# Editing a minibinder against a RICIN domain-containing protein

The target was a RICIN domain-containing protein from Streptomycetaceae.

Target sequence: MLKTGKIALAFAAGLLASAFAATAPTASAAPAADFAVVKSVEYGSYLHPEPDRSVVLGDPHEWVFTRTPSGAYMIRTSNLPGAPCLTSEGDGQPVVVAVCRRPGVGGQYWRLTHTDPDQSNPVLIESADYPDEVLEAHGTGTMVTLESKTNHTDQQWEVSGPEED

Starting minibinder sequence: MDRFEEILRELEKALTDWVNGKITFEEYKKESKEYRKELRQFPDKQDELDKAYNFAYEVYLSYVKGMSLKEAYEKHKKKYLQ

Modelled complex:
């Protein structure tokens, strides 16, 4: 009865359970886009876009998380003209903001992964375009980079809603 | 006219008002942020929105690198407004 088990049970249930468990959303009840501040666990300062495209740890900034059909996010600035996207430029490189591009180009797709499956925060902010690479903080006032995963808190972030105006 | 197209026109107007000196940069940022909140209602319009946003960002980026606003606007107009 291999074919009957294939149809009814193994492929649908296993795949759905695996996919859903792996993608438990930190902002699951939100509409298509969420406003959030992104705070470094290690340093207590925030992901912040600068006028020169650089992204540093600094004052709170509301990022707009736009969920794609794949479950990855585009992460846009809220206060810069054109809402440029958080962009990775490769392993070990600083992240920047840049013109938002179509999926699969430019390193602009991100996944949030719980560090503790029982808690919504902290998370890793993983590149969907550079496997096993995550955002890493290097101190307040410094650029944030894309780095290979470690077990360190400098790669952990608290993504939370901002205070209401 | 549908609400999404109305917002795109308001974004275009805010950009040109800033370029022409009718509003300050801070006023422009405040107006465009308000439209971003409402645009959450239209997640299926991403491609159309990206064209308008990318134009505004390219103008801004040229401006902060030292180009005049009018020059920056005209430079990027052909790519994004055709």
């Amino acid at each position: 009865m291999l074919k009957t088990g294939k149809i009814a049970l193994a492929f649908a249930a296993g795949l759905l359970a695996s996919a859903f468990a792996a993608t438990a959303p930190t902002a699951s009840a939100a509409p298509a886009a969420d406003f959030a501040v992104v705070k470094s666990v290690e340093y207590g300062s925030y992901l912040h876009p600068e006028p020169d495209r650089s992204v540093v740890l600094g004052d709170p900034h509301e990022w707009v998380f736009t969920r794609t059909p794949s479950g990855a996010y585009m992460i846009r600035t809220s206060n810069l003209p054109g809402a440029p996207c958080l962009t990775s430029e490769g392993d070990g490189q600083p992240v920047v903001v840049a013109v938002c591009r179509r999926p699969g180009v430019g390193g602009q797709y991100w996944r949030l992964t719980h560090t503790d499956p029982d808690q919504s925060n902290p998370v890793l902010i993983e590149s969907a375009d550079y496997p096993d690479e995550v955002l890493e903080a290097h101190g307040t006032g410094t650029m944030v980079t894309l780095e290979s995963k470690t077990n360190h808190t400098d790669q952990q972030w608290e993504v939370s809603g901002p205070e209401e105006d | 006219m549908d609400r999404f197209e109305e917002i795109l026109r308001e974004l275009e107007k805010a950009l040109t008002d800033w370029v022409n000196g009718k509003i300050t940069f801070e006023e422009y940022k405040k107006e465009s942020k308000e439209y971003r909140k409402e645009l959450r209602q239209f997640p299926d319009k991403q491609d159309e929105l990206d064209k308008a946003y990318n134009f505004a960002y390219e103008v801004y980026l040229s401006y902060v690198k030292g180009m005049s606003l009018k020059e920056a606007y005209e430079k990027h107009k052909k790519k994004y407004l055709q």

All structures and binding outcomes here were predicted by computation, and none was measured.

## 1. D47E

Predicted binding verdict, D47E in the binder: steady. D47, in the binder's third helix, lay against target R102 and formed a salt bridge with it. Glutamate, with the same charge and a longer reach, kept the contact but lost the bridge. That suggested this particular charge pair was dispensable. The starting design remained the current lead.

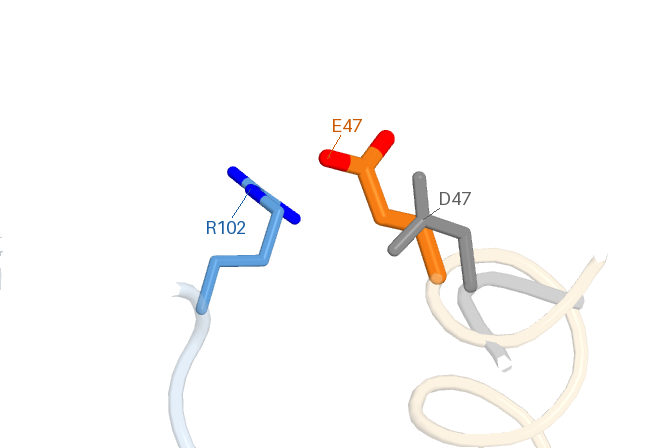
Binder edit D47E beside target R102, with the old side chain in gray, the new one in orange and the target in blue. Each close-up shows one of several predicted models, with close polar atoms joined by dashes; a bond that most other predictions lack is treated as absent in the text.

## 2. Y60K

When Y60K was applied, binding was predicted to weaken sharply. Y60, also in the binder's third helix, had rested on target L80 and P81, and the lysine candidate could not be placed reliably. An aromatic ring offers such nonpolar residues a broad face, which a flexible, charged lysine probably could not replace. The edit was dropped.

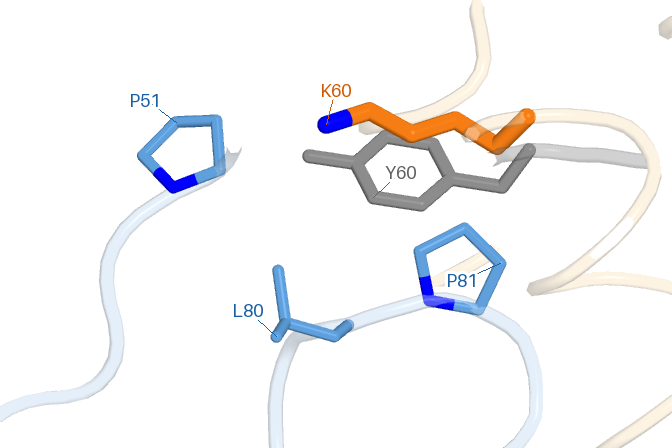
Y60K, laid onto the earlier design's pose, with target P51, L80 and P81.

## 3. R36D

The R36D candidate was predicted to bind about as well as the current lead. From the binder's second helix, R36 had hydrogen-bonded to the backbone of target T77, S78 and L80 and leaned on S78 and A83. Aspartate made no lasting contact. The contacts did not explain why losing so much cost so little, and the edit was not kept.

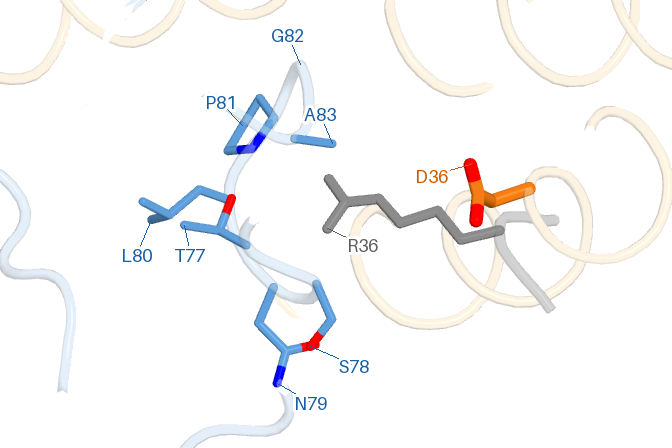
R36D beside the target stretch from T77 to A83.

## 4. Y57F

For the Y57F candidate, expected binding was on par with the current lead's. Y57, in the binder's third helix, covered target P81, G82, P84, A98 and V99. Phenylalanine, which lacks only the hydroxyl, kept P84, A98 and V99. The ring on that nonpolar patch therefore seemed sufficient without the hydroxyl. The current lead kept its tyrosine.

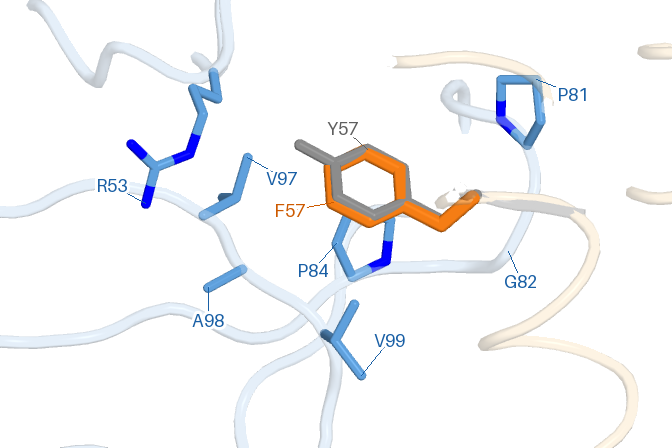
Y57F among target residues including P81, G82, P84, A98 and V99.

## 5. K37F and D50L

Predicted binding verdict, K37F and D50L in the binder: worsened. Binder K37, in the second helix, had touched target F35, while binder D50, in the third, formed a salt bridge with target R76. No dependable pose emerged for the candidate. Leucine cannot pair with arginine's charge, a plausible cost, but neither edit was tested alone. Both were discarded.

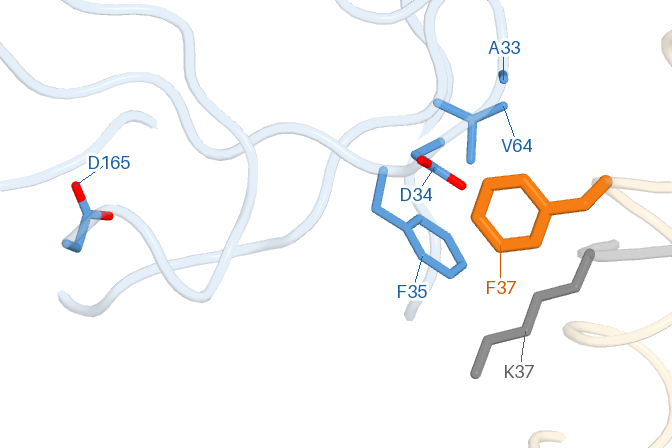
K37F with target A33, D34, F35, V64 and D165.

## 6. R36S and D47Q

With R36S and D47Q applied, binding was predicted to persist essentially unchanged. Binder S36 gave up the arginine's backbone hydrogen bonds and touched target F35 instead. Binder Q47 stayed against target R102 without a salt bridge. This agreed with the earlier single edits, where neither original polar interaction appeared essential. The current lead stayed as it was.

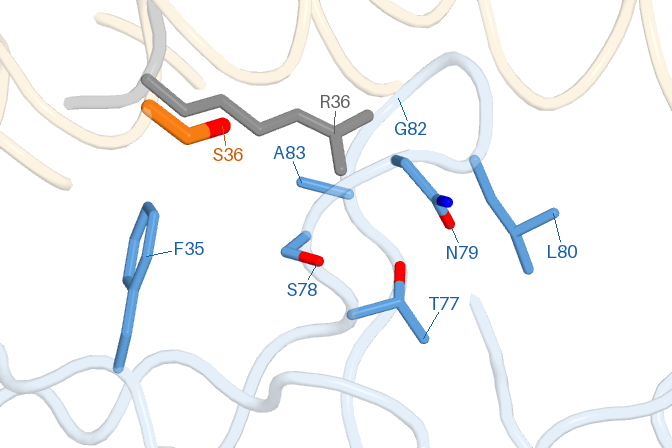
R36S near target residues including F35, T77, S78 and L80.

## 7. R36D and R40D

The candidate with R36D and R40D was predicted to bind worse. Binder R40, a helical turn beyond R36, had lain on target F35, and with both replaced the binding pose was uncertain. Since R36D alone was tolerated, suspicion fell on R40D or the combination. Aspartate may have been too short to cover the aromatic ring as arginine can. Neither edit was carried forward.

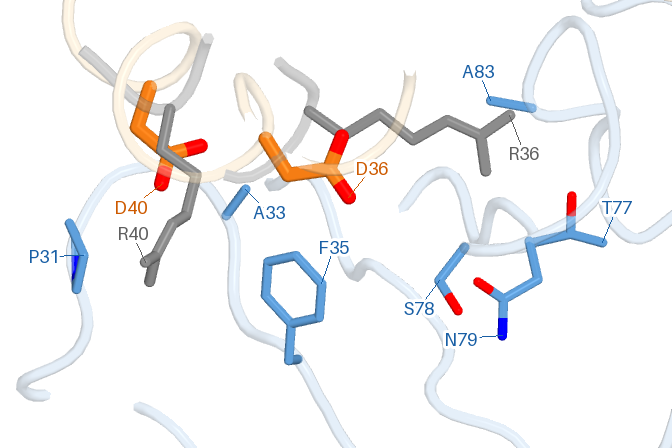
R36D and R40D, laid onto the earlier design's pose, near target residues including F35, T77, S78 and A83.

## 8. R36K

For the R36K candidate, expected binding was weaker than the current lead's, and the model found no convincing placement. Lysine keeps the positive charge but lacks the branched head that lets arginine bond to several backbone carbonyls. Yet aspartate and serine had lost those bonds to the target without penalty, so the contacts left this result unexplained. The binder kept R36.

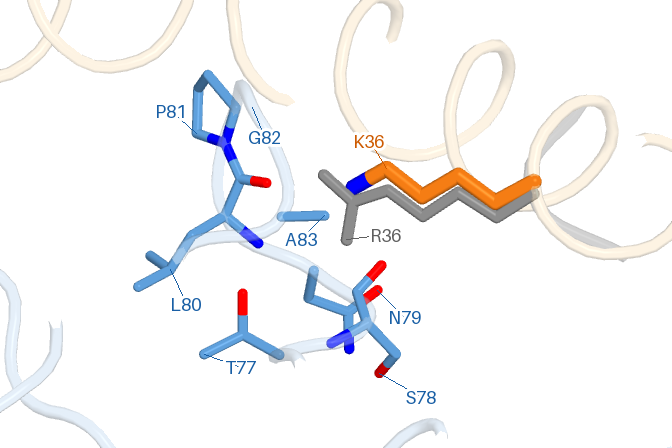
R36K, laid onto the earlier design's pose, beside target T77 through A83.

## 9. N54H and A56K

Predicted binding verdict, N54H and A56K in the binder: greatly worsened. In the binder's third helix, N54 had touched target V99 and hydrogen-bonded to the backbone of target C100, while binder A56 sat against target P81. The candidate had no trustworthy pose. Histidine might have spoiled the hydrogen bond, or lysine might have crowded a space suited to alanine, but the two effects could not be separated. Both edits were dropped.

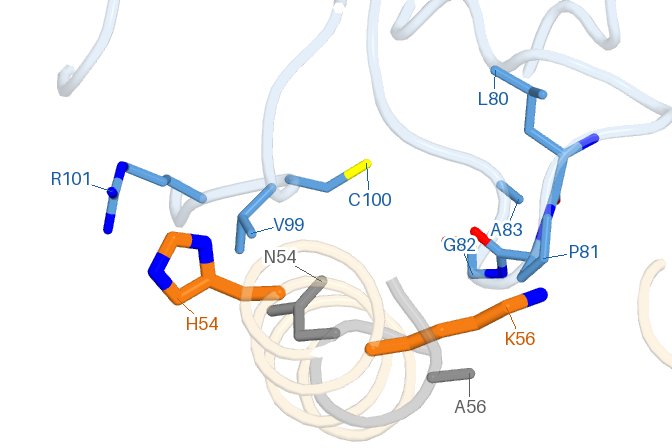
N54H and A56K, laid onto the earlier design's pose, with target residues including P81, V99 and C100.

## 10. K29S

When K29S was applied, predicted binding stayed about level. K29, in the binder's second helix, had only grazed target N79, whereas serine hydrogen-bonded to that residue's backbone. Such a bond replaces bonds to water, which may be why it brought no clear gain. The edit was not adopted.

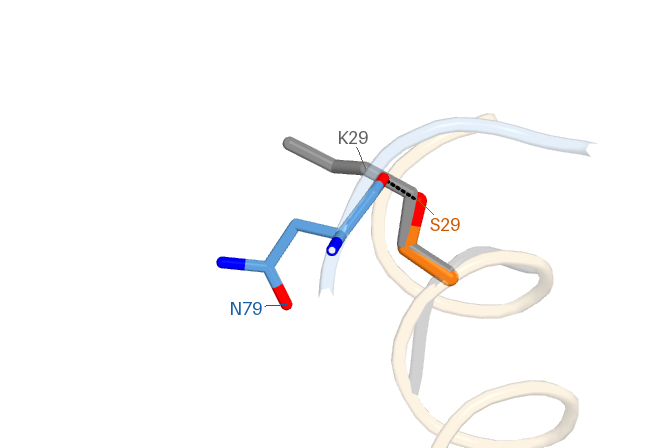
K29S beside target N79, with the old binder laid onto the new pose.

## 11. P43I and E58I

The candidate with P43I and E58I was predicted to bind far worse. Binder P43 sat in a loop with no regular target contact, and binder E58, in the third helix, rested on target V99. The new contacts could not be modelled with confidence. Losing proline may have altered the turn between helices, or branched isoleucine may have fitted poorly beside target V99 despite being nonpolar. The starting design remained the current lead.

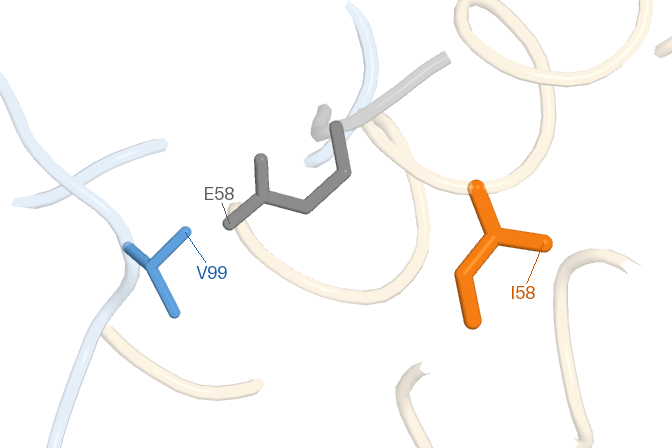
E58I, laid onto the earlier design's pose, next to target V99.

## 12. K65Q

For the K65Q candidate, expected binding was much stronger than the current lead's. Neither lysine nor glutamine at this position in the binder's third helix made a persistent target contact, so the contacts offered no explanation. Removing a positive charge might have helped near a target surface bearing R53, R76 and R102, though that was only a guess. This candidate became the current lead.

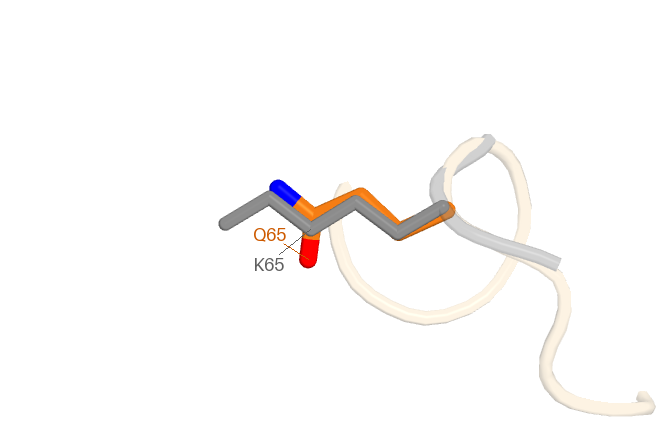
K65Q, with no target residue close enough to be drawn.

## 13. K13E

Predicted binding verdict, K13E in the binder: improved. This position in the binder's first helix did not engage the target before or after the edit. Like K65Q, the change made the binder more negative, so long-range attraction to the target's arginines was one possible cause, and an effect on the binder's own helices was another. K13E joined K65Q in the current lead.

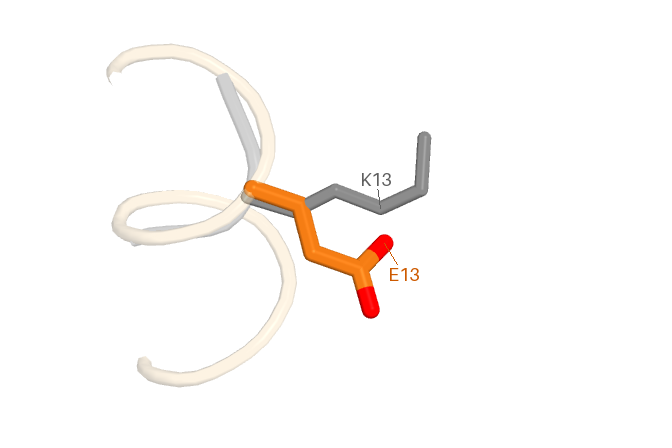
K13E, with no target residue near enough to appear.

## 14. E58Q

When E58Q was applied, binding was predicted to weaken greatly. Binder E58 had rested on target V99, which glutamine only brushed. Elsewhere, binder K29 gained contact with target N79 and binder A56 with target P81, without making up the loss. The two side chains are nearly the same size, so the charge may have mattered. That reading also fitted the earlier candidate containing E58I. The current lead kept E58.

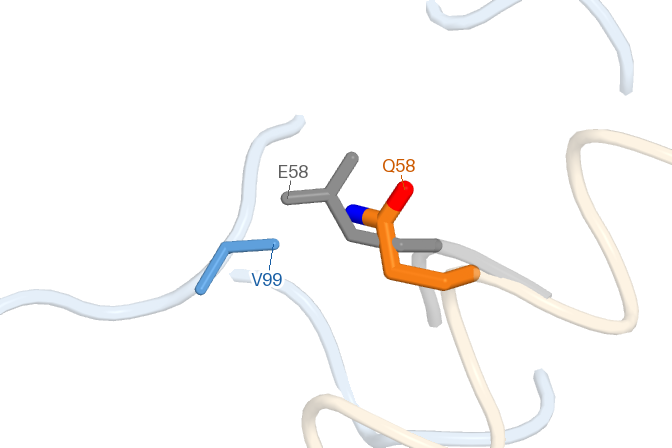
E58Q next to target V99.

## 15. R40I and L61D

The candidate with R40I and L61D was predicted to bind much worse. In the current lead, binder R40 lay across target F35 and V64, and binder L61, in the third helix, leaned on target R53. The candidate settled into no reliable pose. Aspartate near arginine can look attractive, but leucine may have been using the nonpolar part of that side chain. Losing the reach of binder R40 could equally have been responsible, and both edits were discarded.

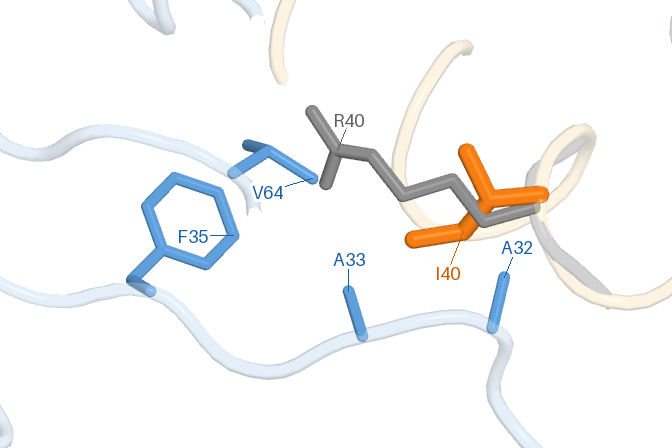
R40I, laid onto the earlier design's pose, with target A32, A33, F35 and V64.

## 16. R9K and Y53N

For the candidate with R9K and Y53N, expected binding was stronger than the current lead's. Binder position 9, in the first helix, had no stable target contact either way. In the third helix, binder Y53 had touched target R76 and G82, and asparagine kept only G82. A smaller polar residue may have fitted more easily beside the target loop, although R9K could also have contributed. Both edits were carried forward.

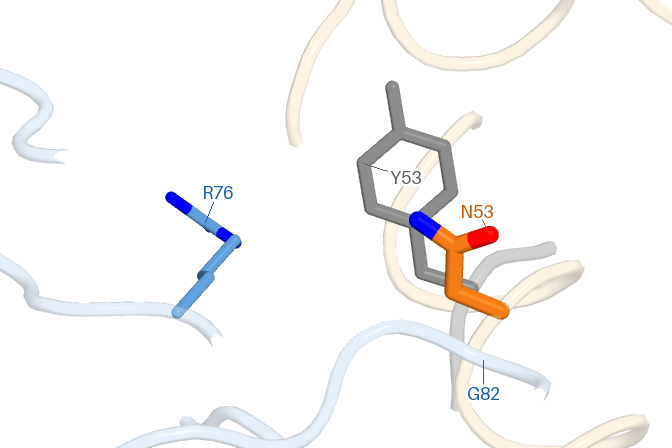
Y53N with target R76 and G82.

## 17. L11Y and F25L

Predicted binding verdict, L11Y and F25L in the binder: improved. In the binder's first helix, L11 had made no lasting target contact, while tyrosine just reached target G82. In the second, F25 had pressed on target P81, which leucine only skimmed, and binder K29 now settled against that proline. Redistributing bulk may have adjusted how the helices met the target loop, but neither edit could be credited alone. Both were kept.

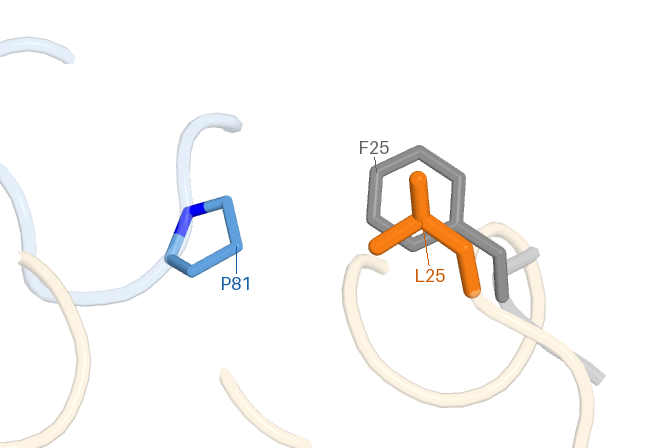
F25L beside target P81.

## The final design and what the target wants

The last candidate was the best overall, carrying R9K, L11Y, K13E, F25L, Y53N and K65Q. It was predicted to bind far better than the starting design, with a confidently modelled interface.

Final sequence: MDRFEEILKEYEEALTDWVNGKITLEEYKKESKEYRKELRQFPDKQDELDKANNFAYEVYLSYVQGMSLKEAYEKHKKKYLQ

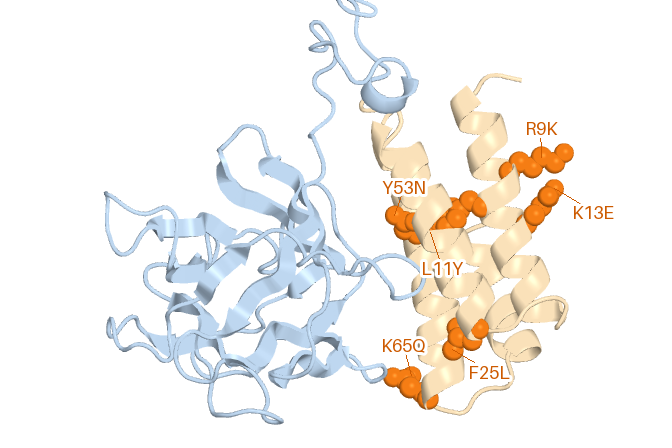
The whole final complex, with the target in pale blue, the binder in pale orange and side chains that differ from the start as orange spheres.

The predictions favored nonpolar cover for the target loop around P81 and the neighboring patch. Binder Y28, K29 and Y60 surrounded target P81, with Y60 also reaching target L80, while binder Y57 lay on target P84, A98 and V99. Aromatic rings suited binder positions 57 and 60: phenylalanine served as well at 57, whereas lysine at 60 was very costly. Binder L61 and V64 extended the surface to target R53 and P51, respectively.

Around that center, the favored design had polar partners in place. Binder D50 paired with target R76 and R102, binder K33 with target E62, and binder N54 with the backbone of target C100. Glutamate at binder position 58, beside target V99, was strongly preferred over glutamine. The case for keeping binder R40, D50, N54, a small A56 and a nonpolar L61 was less certain, since it came from paired edits. Binder position 47 was tolerant, and position 36 accepted aspartate or serine but not lysine.

Overall, the predictions favored keeping the aromatic cover and interface acids at binder positions 50 and 58, and avoiding new charges where nonpolar residues met the target. They also favored replacing the binder's noncontacting lysines at 13 and 65 with glutamate and glutamine, respectively. Smaller side chains at binder positions 25 and 53 were favored too, though each was seen only alongside its partner edit.